Designing a nanobody against the AICARFT/IMPCHase formylation region

The target is the formylation region of a bacterial AICARFT/IMPCHase bienzyme: MLLMKKKITKKIHRALISVFNKDGLEEIVKLLNEHKVKIISTGGTAEFIRKLKIPVTEVETITNFPAVFGGRVKTLQPQIFGGILNRRDNLDDQKEKAKHKIEDIDLVIVDLYPFAETLAKYGNEPSFAKASEGEEEIIEKIDIGGVALIRAAAKNFKDVVVIQQVFTTLP

The starting binder is a nanobody: EVQLVESGGGLVQTGGSLRLSCTASGSISKFFFMGWYRQVPGTQYELVAGIFSGGTTRYEDSVKGRFTISRDNAKNTLYLQMNSLKPEDTGMYYCAGFDLIEVYESWGQGTQVTVSS

The target's site combines a helix bearing E27, I28, L31, L32 and H35, hydrophobic strand residues L107, V161 and I163, and loops containing I12, D23 and V166 to P171. The binder starts with CDR1 and CDR2 around target I28 and F167, and CDR3 across the helix and strands.

All structures and binding effects here are computed, not measured. Numbering is sequential along each chain, and residues are the binder's unless labelled as the target's. Each design is built on, and compared with, the best design so far.

What does F33->I + R58->H + Y104->M do to the starting design? It is predicted to diminish binding, and is dropped. No reliable pose emerges, but the changes may cost F33's packing against target V166 and F167 and R58's hydrogen bond to the target's D23 backbone.

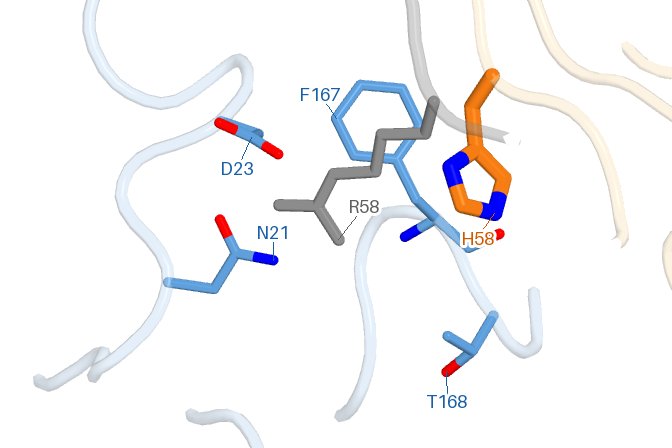
R58->H near target N21, D23 and F167, with the old side chain gray, the new one orange and target residues blue. These views use one predicted model apiece and draw its polar contacts as dashes; the text goes by what most predictions agree on, which may be fewer bonds.

How does F32->I + F33->K + F52->R fare? This design is predicted to bind better and becomes the best so far. In CDR2, R52 adds a salt bridge to target E27, which phenylalanine could only rest against, and hydrogen-bonds to the target's V166 backbone. In CDR1, I32 lies along the target helix, while K33 trades aromatic packing for a hydrogen bond to the target's P171 backbone. The pose also shifts, pairing the backbones of I101 and target I12, so no single change can take the credit.

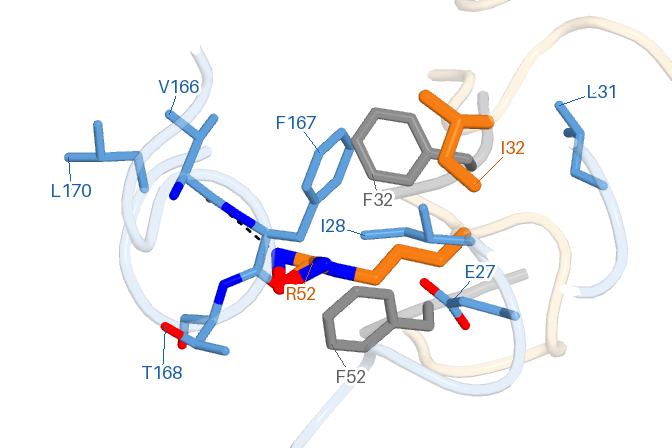
F52->R and F32->I with target E27, I28, L31 and F167.

What about F31->D + R52->Q + G54->L? This is expected to hurt greatly, and the binder cannot be placed with confidence. Neutral glutamine cannot keep the salt bridge to target E27, and leucine may crowd the spot where G54's backbone bonds to that same residue.

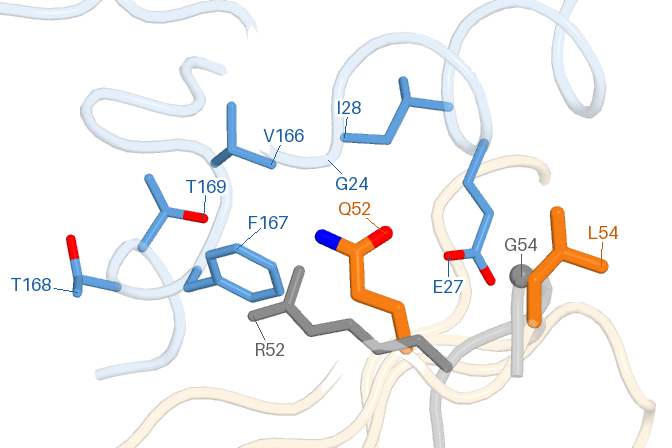
R52->Q and G54->L with target G24, E27 and F167.

What comes of T56->A + D99->N + V103->L? A large boost in binding is predicted, and all three changes carry forward. In CDR3, L103 keeps valine's contacts with target I12 and V161 and also reaches target L107, while L100 gains target I28. Position 56 still only grazes the target and 99 makes no lasting contact, so fuller hydrophobic packing is a plausible, though unisolated, cause.

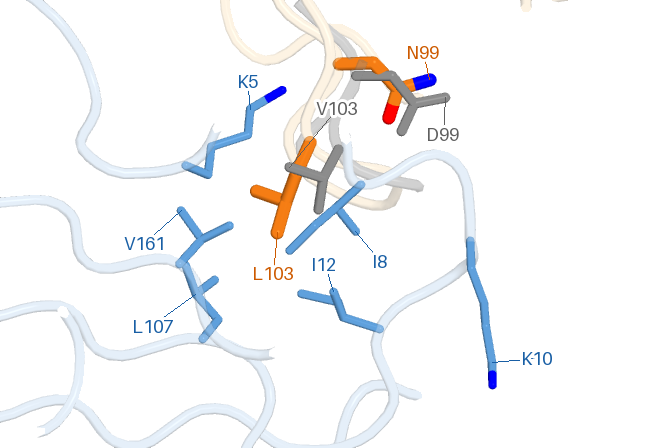
V103->L and D99->N with target I12, L107 and V161.

Does F31->I matter? The design is predicted to bind far worse. F31 only brushes target L31, isoleucine has no stable contact, and R52 even gains a salt bridge to target D23. The contacts do not explain this result.

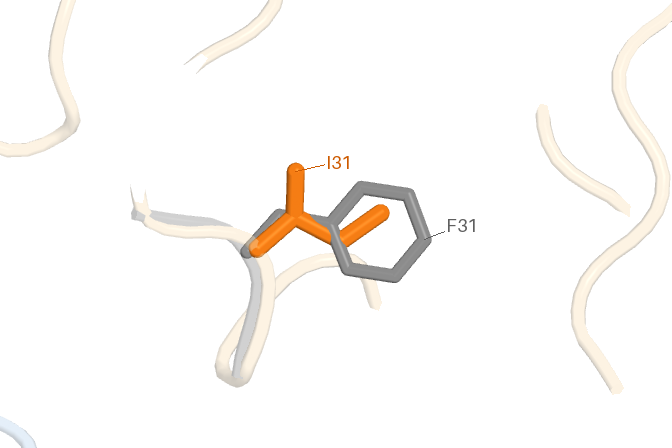
F31->I, with no target residue near enough to draw.

And E102->W? It is expected to hurt badly. Tryptophan touches target K10 as well as K11, but L100 loses target I28 and L103 loses target L107. The bulky ring may disturb CDR3's packing, and it also removes a negative charge beside the target's lysines.

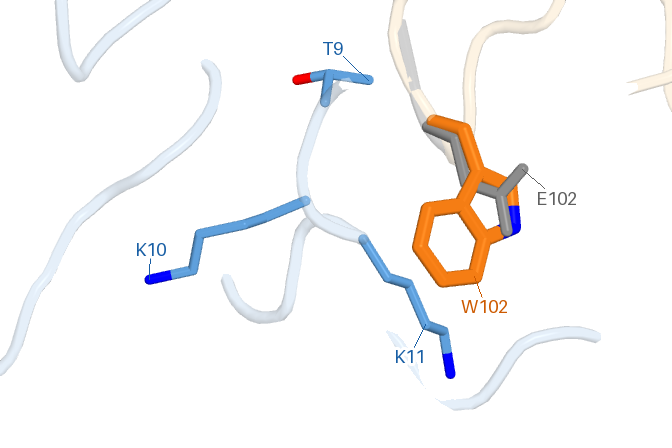
E102->W with target T9, K10 and K11.

What happens with K30->H + G54->A + F98->L? Predicted binding falls sharply, leaving no dependable pose. Beforehand, K30 rests on target H35, G54 skims target E27, and F98 covers target L3 and I163. Any of the changes could be responsible.

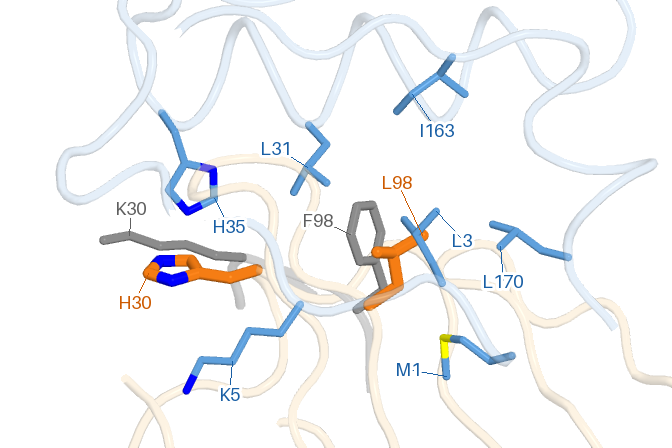
F98->L and K30->H with target L3, H35 and I163.

How does I32->L + L103->V + Y104->N compare? It is predicted to bind worse. L32 keeps the same helix partners and N104 adds a hydrogen bond to target T9, but the shorter V103 no longer reaches target L107. That loss may outweigh the polar gain.

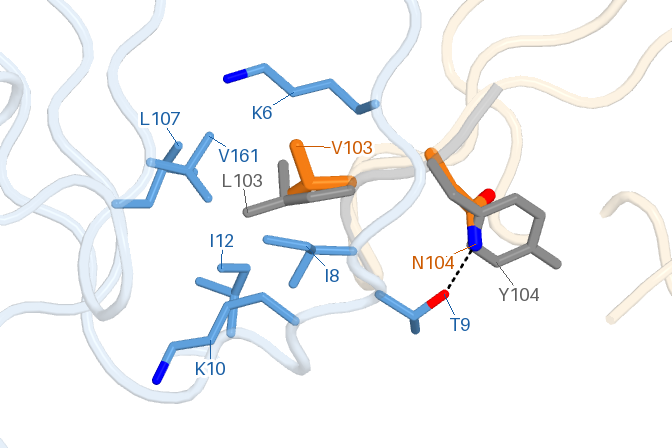
L103->V and Y104->N with target T9, I12, L107 and V161.

What does F98->M do? It is expected to help, and is kept. Methionine stays against target I163 but gives up target L3. Elsewhere, K33 gains a hydrogen bond to the target's T169 backbone and L100 loses target I28. A flexible hydrophobic chain may let the target's terminal loop settle better.

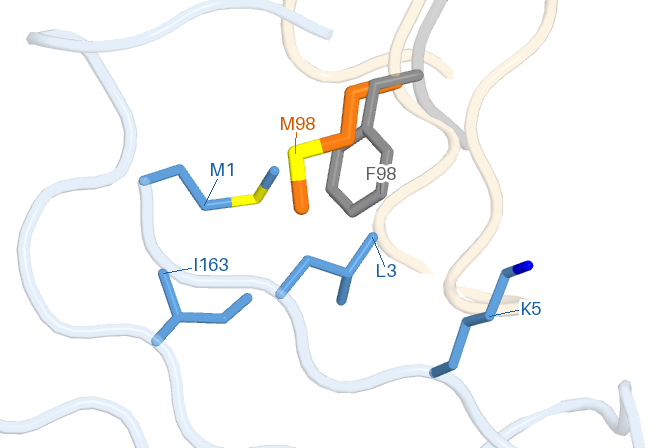
F98->M with target L3 and I163.

What follows from I32->D + L103->K + E105->G? The design is predicted to bind much worse, and its pose is uncertain. Charges replace I32, which touches target I28, L31, V166 and F167, and L103, which sits on the hydrophobic strands. Burying them is probably costly, and glycine also removes the side chain that meets target P171.

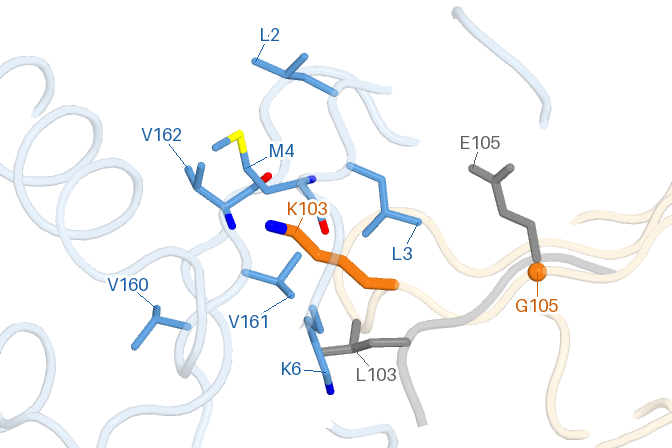
L103->K and E105->G laid onto the earlier pose, with target L3, M4 and V161.

What is the effect of K30->M + K33->M + G35->F? It is predicted to diminish binding greatly. M30 still meets target H35, and F35 finds no steady partner. M33 touches target F167 but lacks lysine's hydrogen bonds to the target backbone at V166 and T169, and R58's bond to that loop also disappears. A looser hold on the loop may be the cause.

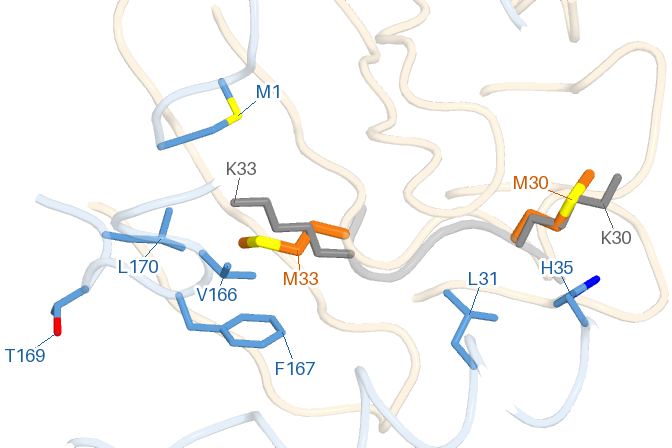
K33->M and K30->M with target H35, V166, F167 and T169.

How about I32->A + G54->H + I101->M? Much weaker binding is predicted, with no trustworthy pose. Alanine probably covers less of the target helix, histidine may crowd target E27, and methionine may fit target L31, L32 and H35 less well than I101.

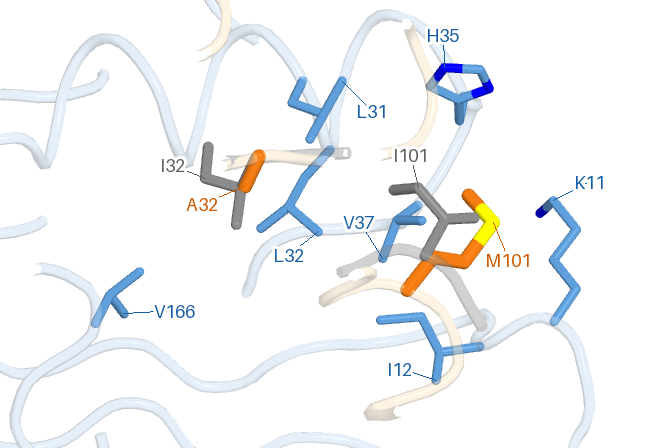
I101->M and I32->A laid onto the earlier pose, with target I12, L31, L32 and H35.

Does K33->R make a difference? It is expected to hurt, despite keeping the charge. Arginine touches target L170 but loses lysine's hydrogen bonds to the backbone, and I32 parts from target V166 and F167. Shape seems to matter here as well as charge.

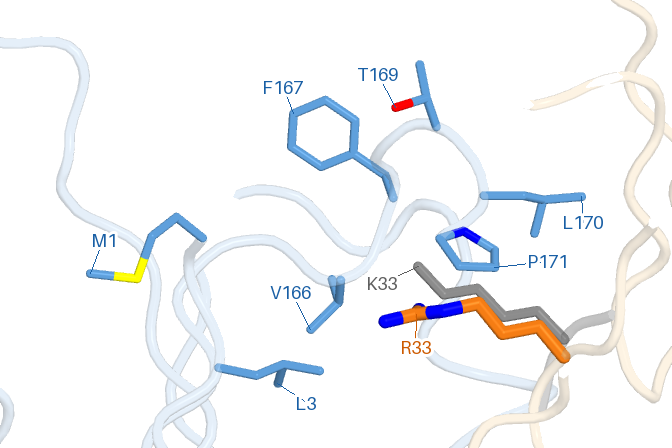
K33->R with target V166, T169 and L170.

How does L100->K fare? This design is predicted to bind far worse and has no clear pose. Leucine nestles against target L31, L32 and L107, a hydrophobic patch that probably cannot accommodate a charged amine.

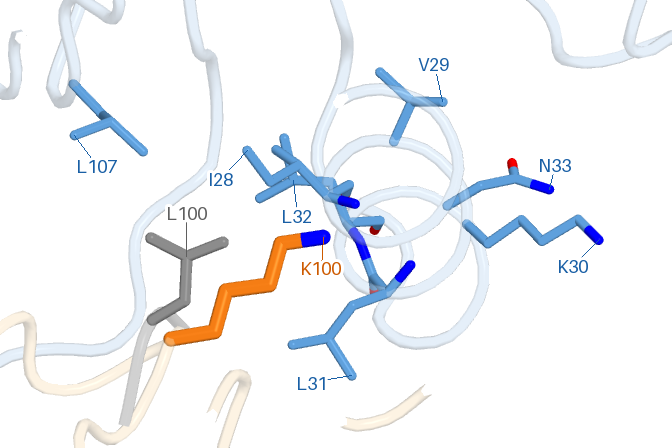
L100->K laid onto the earlier pose, with target L31, L32 and L107.

And R52->F + R58->I + L103->E? This is expected to hurt severely, and no convincing pose is found. The new side chains cannot reproduce R52's salt bridges to target D23 and E27 or R58's hydrogen bond to the target's F167 backbone. Glutamate would also bring charge to a hydrophobic patch.

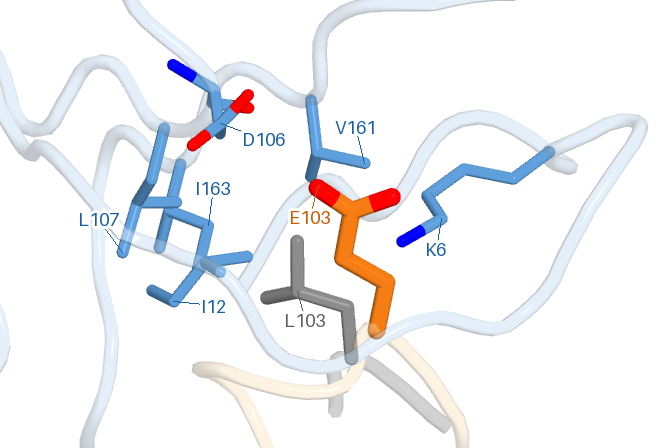
L103->E laid onto the earlier pose, with target I12, L107 and V161.

The best design overall carries F32->I + F33->K + F52->R + T56->A + F98->M + D99->N + V103->L. It has a confidently modelled interface and is predicted to bind far better than the start.

Its sequence is: EVQLVESGGGLVQTGGSLRLSCTASGSISKFIKMGWYRQVPGTQYELVAGIRSGGATRYEDSVKGRFTISRDNAKNTLYLQMNSLKPEDTGMYYCAGMNLIELYESWGQGTQVTVSS

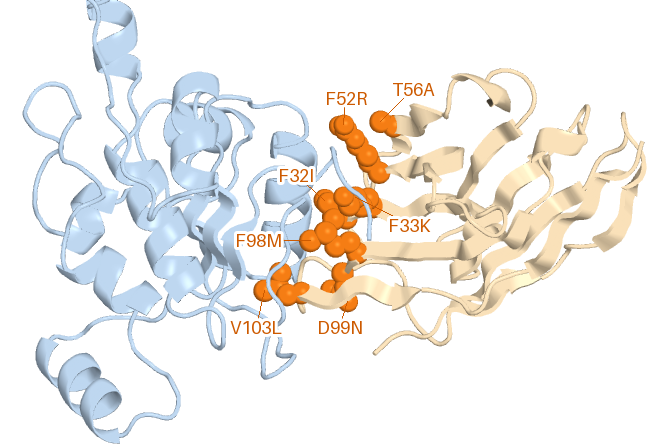
The final complex, with the target pale blue, the binder pale orange and changed side chains as orange spheres.

What does this target want from a binder? The predictions favor hydrophobic side chains on its helix and strands: I32, M98, L100, I101 and L103, with leucine apparently reaching further than valine at 103. Around that core they favor R52 against target D23 and E27, and K33 and R58 as hydrogen-bond donors to the backbone of the target's terminal loop.

Single changes argue against lysine at 100, tryptophan at 102, arginine at 33 and, for unclear reasons, isoleucine at 31. Less certainly, because the changes came in groups, the predictions also disfavor charge at 32 or 103, losing R52 and replacing G54.